# Side-chain replacements in a minibinder against a phage tail assembly protein

Target, phage tail assembly protein: MARYDHEKLIEGLNNLTGFDFTKAELRVRREGDVMPDITFSKRFQAEIAAIALKESAKVLMTMPISDFAEMCAEVGVFLLRGSAEKKGLHLDNNAEELPSDLESAEA

Starting minibinder: SEKIHSKQVIKALKVFEKASKKYAKNYDTSHEAQKPIPGSFTKAGQLIILHPNKKKRLKYLKKLLKLSQKYGLSDLAAMVKTLIRQAS

Predicted starting complex, target first:
């Protein structure tokens, strides 16, 4: 397998659930990965990509090294972006729970 | 404001640089030496992608790339190259 389908990867990543994340984490920890932040483990990133692409991780590991590294980096970036967006939404949700007129009124 | 956000990015880049330099100097890849790198990289990356100014986002991503490459963090450098492609 010389390359992966980038559009299929992104689509699959957007459809992942916490079950998929936990499953991938358990697999790589069982195999001895001790990376403190598992989202930076290349092995974990490959497992996530495998779930997203509906391929086996072993098949994905047969692609050229530069393509494999790029695929893993795309997964890492996706997870990093998702966390950033959640932080922004969390701050906005806090603003919604504190009416702005109460903050501006006669304090 | 954009100035406050830029200050936060610069501080996060300094934290990442310090962590990466300490790791590179020790040669020992113990868990304790590695622990600050993923967190500081994540914070720097997240602050950069949330920066409102596109030219500044690219400027800071290029700095993050240079730091990752300087200290031999090739997996992180690959992630930054992906971020640059997305921000371009």
């Amino acid at each position: 397998m010389a390359r992966y389908d980038h559009e299929k990867l992104i689509e699959g990543l957007n459809n992942l659930t916490g079950f998929d994340f936990t499953k991938a984490e358990l697999r790589v920890r069982r195999e001895g990965d001790v990376m403190p932040d598992i989202t930076f483990s290349k092995r974990f990133q490959a497992e996530i990509a495998a779930i997203a692409l509906k391929e086996s991780a072993k098949v994905l590991m047969t692609m050229p090294i530069s393509d494999f590294a790029e695929m893993c980096a795309e997964v890492g970036v996706f997870l990093l972006r998702g966390s950033a967006e959640k932080k922004g939404l969390h701050l906005d949700n806090n603003a919604e729970e504190l009416p702005s007129d109460l903050e501006s009124a006669e304090a | 404001s954009e100035k406050i956000h830029s200050k936060q990015v610069i501080k996060a880049l300094k934290v990442f640089e310090k962590a990466s330099k300490k790791y590179a100097k020790n040669y020992d890849t113990s868990h304790e030496a590695q622990k600050p790198i993923p967190g500081s990289f994540t914070k720097a990356g997240q602050l950069i992608i949330l920066h409102p100014n596109k030219k500044k986002r690219l400027k800071y991503l290029k700095k993050l790339l240079k730091l990752s490459q300087k200290y031999g963090l090739s997996d992180l450098a690959a992630m930054v190259k992906t971020l640059i492609r997305q921000a371009s």

All structures and binding outcomes here were predicted by computer, not measured.

## P38E/L50N/L83N

P38E/L50N/L83N was expected to hurt binding severely, so the starting sequence remained the template, the best design so far. The binder's Pro38 had rested against target Phe40 and its Leu83 against Val77, while its Leu50 grazed Ala84. No reliable complex emerged, perhaps because polar side chains suited these nonpolar partners poorly.

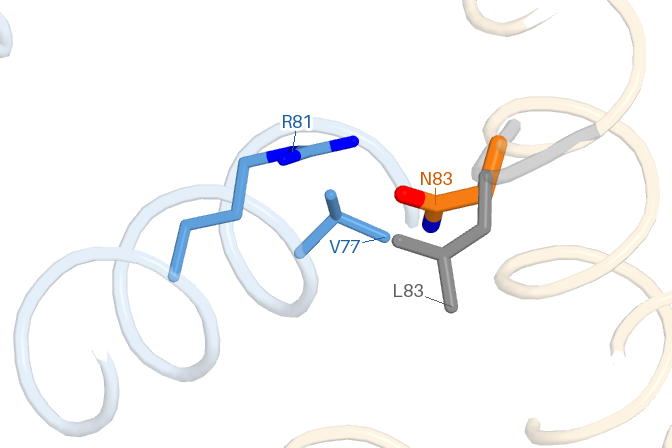
L83N overlaid on the template's pose near target Val77 and Arg81, with the old side chain gray, the new one orange and target residues blue. The close-ups each come from a single predicted structure, whose polar contacts are dashed; the text counts only contacts that most of the models share.

## H31Q/Q46V/I49V

H31Q/Q46V/I49V was expected to hurt badly. The binder's Gln31 gained a hydrogen bond to the backbone of target Val34, and its Val49 still met Arg81. However, binder Val46 could not make glutamine's hydrogen bonds to target Ser83, Lys87 and the Leu80 backbone, a plausible source of the loss.

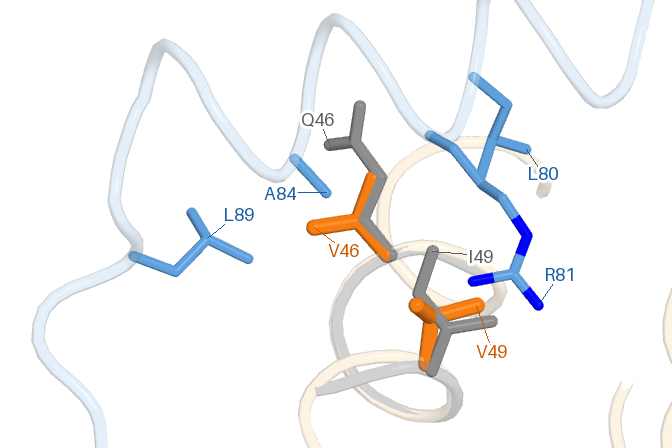
Q46V/I49V near target Leu80, Arg81 and Ala84, with the old binder overlaid on the new pose.

## Q46E/M79S

The prediction for Q46E/M79S was that it would hurt greatly. Binder Glu46 formed a salt bridge with target Lys87, but the pose shifted. Binder Met79 had nestled among target Phe40, Ala73, Gly76 and Val77, a patch the short serine hardly reached. Losing that packing probably outweighed the new charge pair.

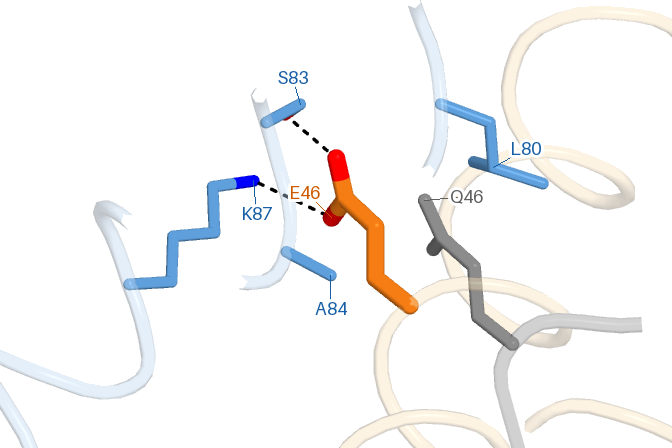
Q46E beside target Leu80, Ser83, Ala84 and Lys87.

## P38Y/M79W

P38Y/M79W was expected to hurt. Both aromatic replacements kept the old contacts, with binder Tyr38 adding target Met35 and binder Trp79 adding target Thr39 and Leu80. The contacts did not explain the decline, a reminder that touching more surface need not mean fitting better.

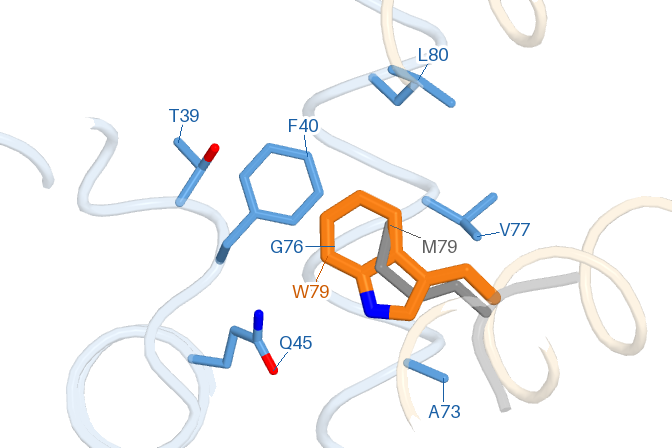
M79W among target Thr39, Phe40, Ala73, Val77 and Leu80.

## Q46R/I49D

Together, Q46R/I49D were expected to hurt sharply. Binder Ile49 had packed against target Arg81, and although aspartate might in principle pair with arginine, no dependable pose was found. Lost packing, or repulsion between binder Arg46 and target Lys87, may have contributed.

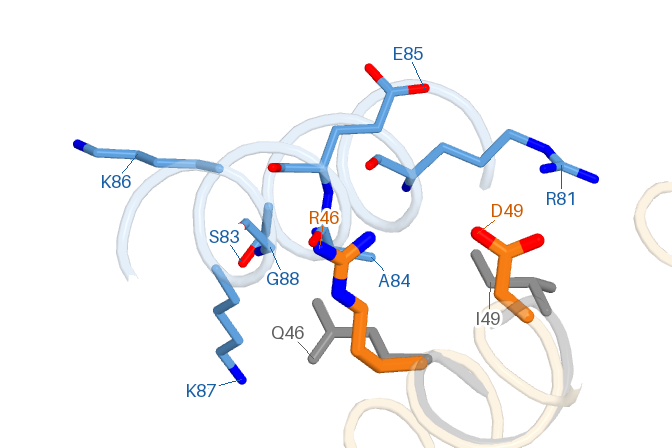
Q46R/I49D overlaid on the template's pose near target Arg81, Ser83, Ala84 and Lys87.

## A19K/Q46K

A19K/Q46K was expected to make little difference, and the template stayed. Binder position 19 had no lasting target contact before or after. In a shifted pose, binder Lys46 lost the hydrogen bonds to target Leu80 and Lys87 but kept its packing and the bond to Ser83, which may have been enough.

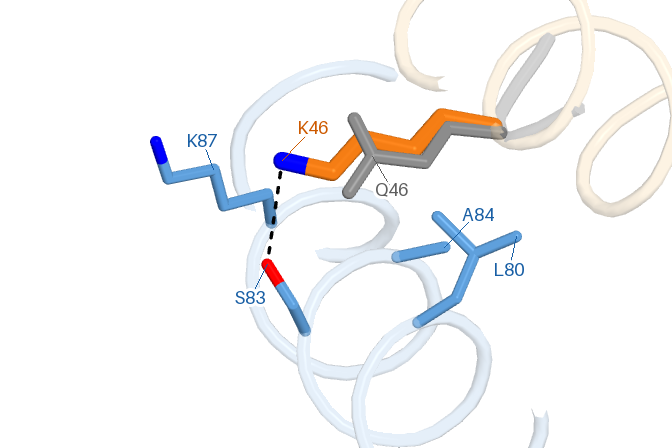
Q46K near target Leu80, Ser83 and Lys87, with the old binder overlaid on the new pose.

## D75T/L83V

D75T/L83V was expected to hurt heavily. Threonine removed the charge with which binder Asp75 had paired with target Lys42, and valine shortened the side chain facing target Val77. Either could explain why the binder could not be placed reliably.

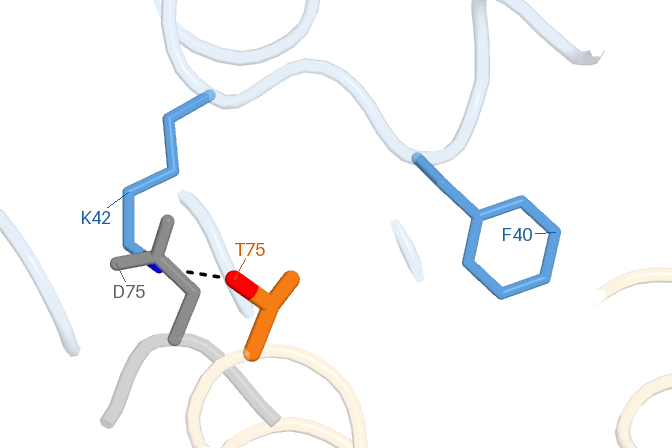
D75T beside target Phe40 and Lys42.

## Q46Y/L83V

In the next design, Q46Y/L83V was expected to hurt severely. It put a bulky ring where binder Gln46 had bonded to target Ser83, and trimmed binder Leu83. The pose was again uncertain, casting suspicion on the shared L83V without isolating it.

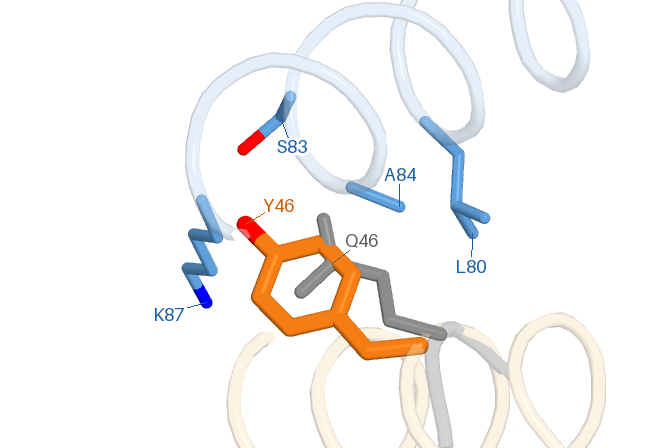
Q46Y overlaid on the template's pose near target Leu80, Ser83, Ala84 and Lys87.

## F41I/Q46W

F41I/Q46W was expected to hurt a great deal, and gave no trustworthy complex. Binder Phe41 had spanned target Phe40 and Leu80. Isoleucine may have lacked that reach, while tryptophan was unlikely to reproduce the hydrogen bonds of binder Gln46.

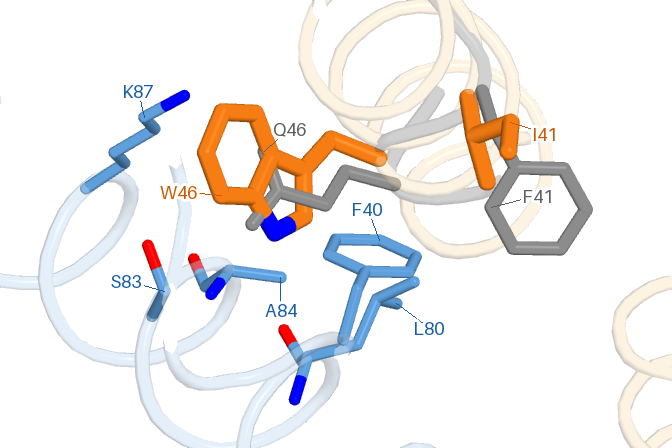
F41I/Q46W overlaid on the template's pose near target Phe40, Leu80, Ser83 and Lys87.

## H31L/L83I/Q86S

Combining H31L/L83I/Q86S was expected to hurt badly. The binder's His31 had touched target Val34, its Leu83 had covered Val77, and its Gln86 had hydrogen-bonded to Arg81. Serine was perhaps too short for that bond, but without a credible pose the cause remained open.

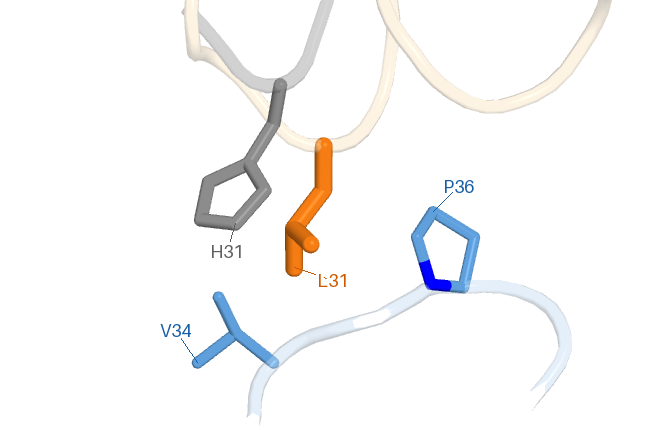
H31L beside target Val34 and Pro36.

## D75I/L83D

D75I/L83D was expected to hurt greatly, leaving the binding mode unresolved. The chemistry appeared mismatched at both sites, with a hydrocarbon replacing the acidic partner of target Lys42 and an acid replacing the nonpolar partner of target Val77.

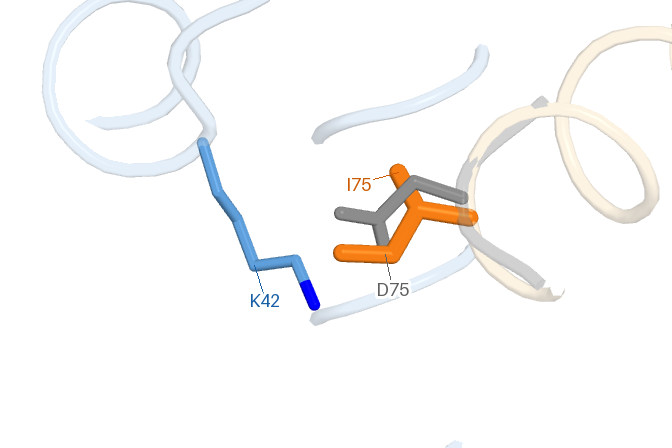
D75I overlaid on the template's pose near target Lys42.

## L76W/M79W

The pair L76W/M79W was expected to hurt severely. Binder Leu76 and Met79 had both leaned on target Phe40. Neighbouring tryptophans may have overcrowded that spot, though no convincing complex was available to show it.

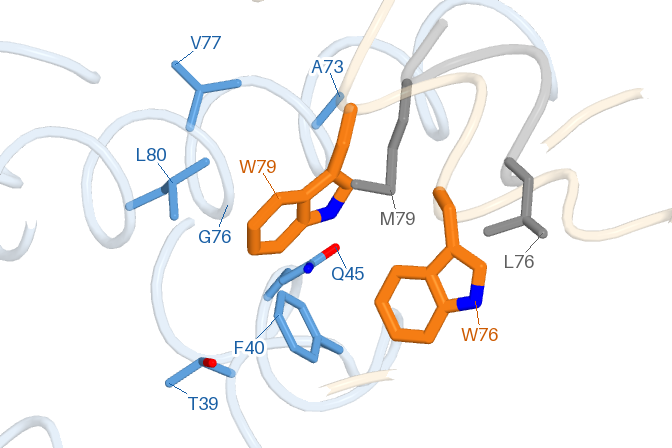
L76W/M79W near target Phe40, Ala73, Gly76, Val77 and Leu80.

## L76A/M79E

At the same positions, L76A/M79E was expected to hurt heavily. Alanine offered target Phe40 less surface, and glutamate brought a charge to a nonpolar patch, where shedding water is costly. Both may have contributed to the lack of a settled pose.

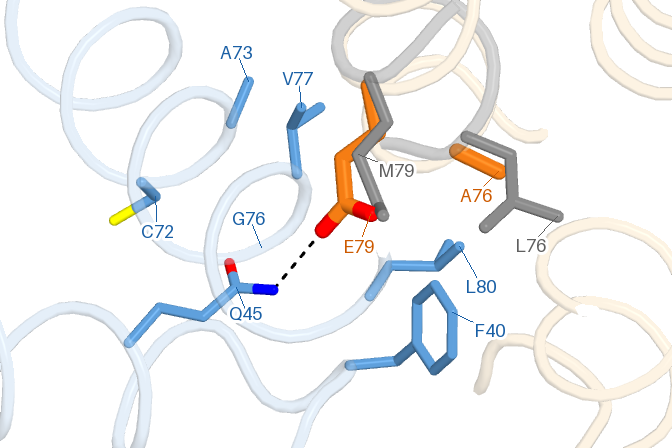
L76A/M79E near target Phe40, Ala73, Gly76 and Val77.

## Q8K/Q46E/I49V

Q8K/Q46E/I49V was expected to help, and this design became the template. Binder Glu46 kept the hydrogen bond to target Ser83 and formed a salt bridge with Lys87. As the pose shifted, binder Leu50 settled against target Ala84, while binder Val49 only brushed Arg81 and Ala84. The binder's Lys8 made no stable contact.

The salt bridge plausibly paid off now that binder Met79 was intact, although no replacement was tested alone.

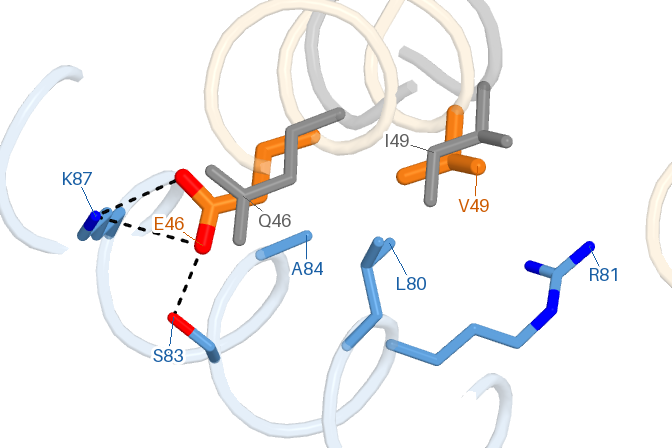
Q46E/I49V beside target Leu80, Arg81, Ser83, Ala84 and Lys87.

## F41Y/V49T/R85K

Against the new template, F41Y/V49T/R85K was expected to hurt sharply. It added hydroxyl groups at binder positions 41 and 49 and replaced binder Arg85, which had paired with target Glu74. A hydroxyl may have been unwelcome beside target Phe40 and Leu80, but the pose was too uncertain to tell.

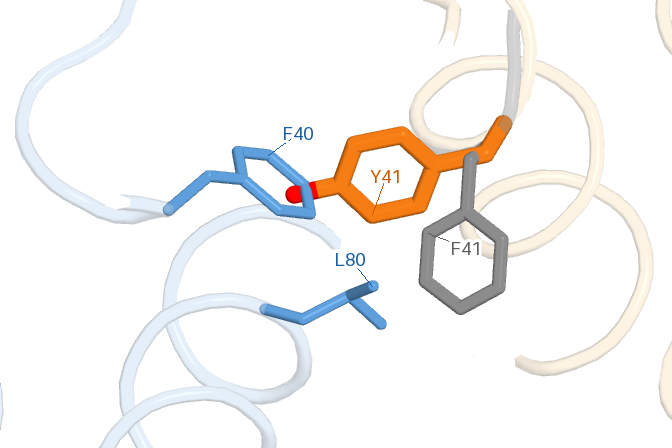
F41Y overlaid on the template's pose near target Phe40 and Leu80.

## D75E/T82I

D75E/T82I was expected neither to help nor to hurt appreciably, and was not kept. Binder Glu75 preserved the salt bridge to target Lys42, suggesting that either acid could serve. Binder Ile82 retained threonine's contacts with target Glu74 and Val77 and added Ala73, without evident net benefit.

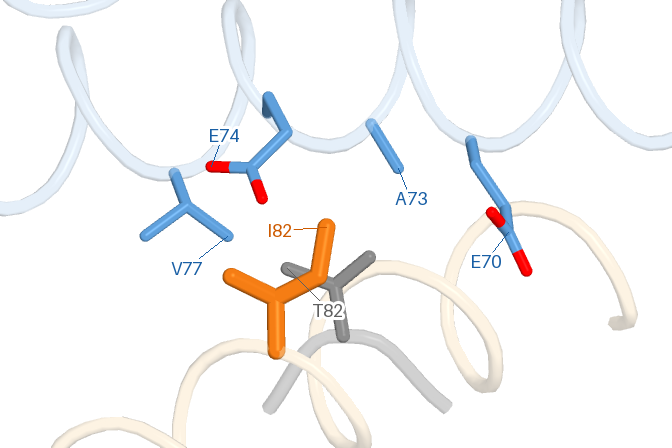
T82I beside target Glu70, Ala73, Glu74 and Val77.

## A78E/T82V

A78E/T82V was expected to help, and both replacements were carried forward. Binder Val82, with a methyl in place of threonine's hydroxyl, packed against target Ala73 as well as Glu74 and Val77. Elsewhere, binder Val49 closed onto target Arg81.

Binder Glu78 only skimmed target Ala69, Glu70 and Ala73, much as alanine had skimmed Ala73. A compact nonpolar fit at position 82 was therefore the likelier, though unproven, explanation.

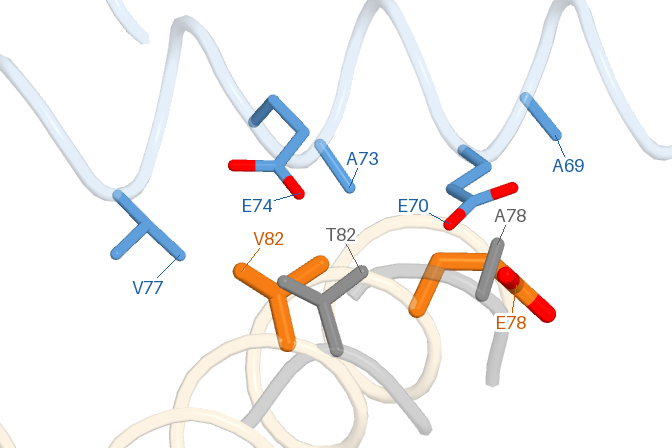
A78E/T82V beside target Ala69, Glu70, Ala73, Glu74 and Val77.

## H31P/P38Q

The replacements H31P/P38Q were expected to help, giving a new template. Binder Gln38 kept proline's contact with target Phe40, added Met35 and hydrogen-bonded to the backbone of Asp37, which proline's side chain could not do. Binder Pro31 touched target Pro36 more lightly than histidine had, but binder Gln34 now packed there. A better grip on this target loop may have accounted for the gain.

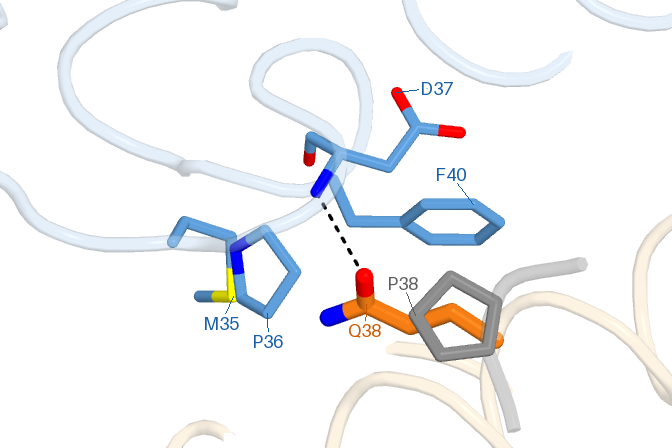
P38Q beside target Met35, Pro36, Asp37 and Phe40.

## F41L/M79I

F41L/M79I was expected to hurt, and was dropped. Binder Leu41 no longer reached target Leu80, and binder Ile79 lost target Gly76. The pose shifted, and the bond from binder Gln38 to target Asp37 disappeared. Both replacements were hydrophobic, so shape and reach apparently mattered too.

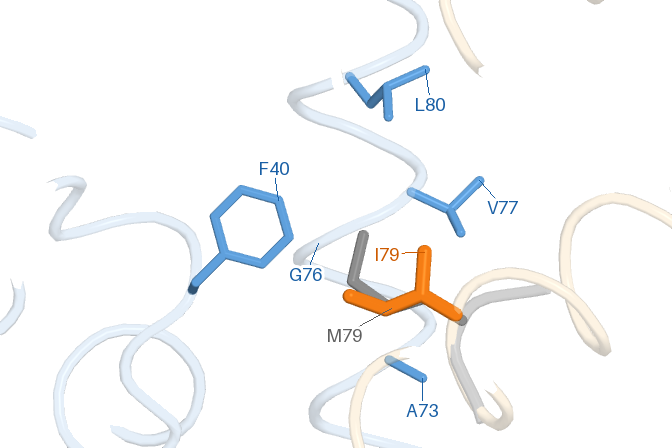
M79I among target Phe40, Ala73, Gly76, Val77 and Leu80.

## The final design and what the target favored

The best design combined Q8K/H31P/P38Q/Q46E/I49V/A78E/T82V. It was predicted to bind far better than the starting minibinder, with a confidently modelled interface.

Final sequence: SEKIHSKKVIKALKVFEKASKKYAKNYDTSPEAQKPIQGSFTKAGELIVLHPNKKKRLKYLKKLLKLSQKYGLSDLAEMVKVLIRQAS

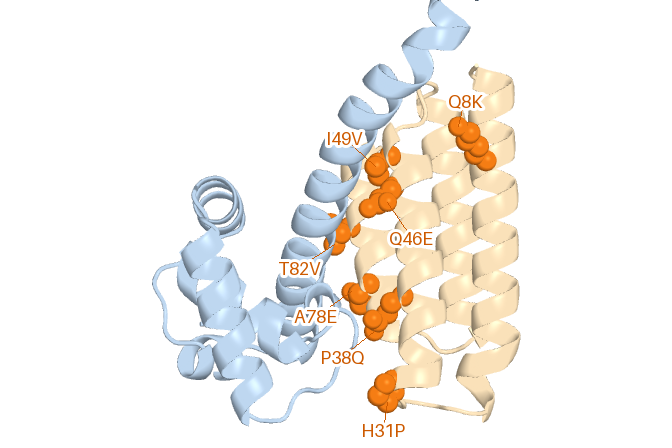
The final complex, with the target pale blue, the binder pale orange and side chains that differ from the start as orange spheres.

The predictions favored a closely fitted nonpolar centre. The binder's Phe41, Leu76 and Met79 gathered around target Phe40, while its Met79, Val82 and Leu83 covered target Val77. Every design that replaced binder Phe41, Leu76, Met79 or Leu83 fared worse, although each carried several replacements.

Around that centre, the predictions favored complementary polar groups on the binder: an acid at 75 for target Lys42, glutamate at 46 for Ser83 and Lys87, and glutamine at 38 for the Asp37 backbone. The best design also kept its Arg85 opposite target Glu70 and its Gln86 opposite Arg81, with its Val49 and Leu50 packing against target Arg81 and Ala84, respectively.

The predictions argued against putting charged or polar groups in the centre, crowding it with tryptophan or shortening its side chains. They also disfavored designs that removed the acid at binder position 75 or placed an aliphatic or aromatic side chain at 46.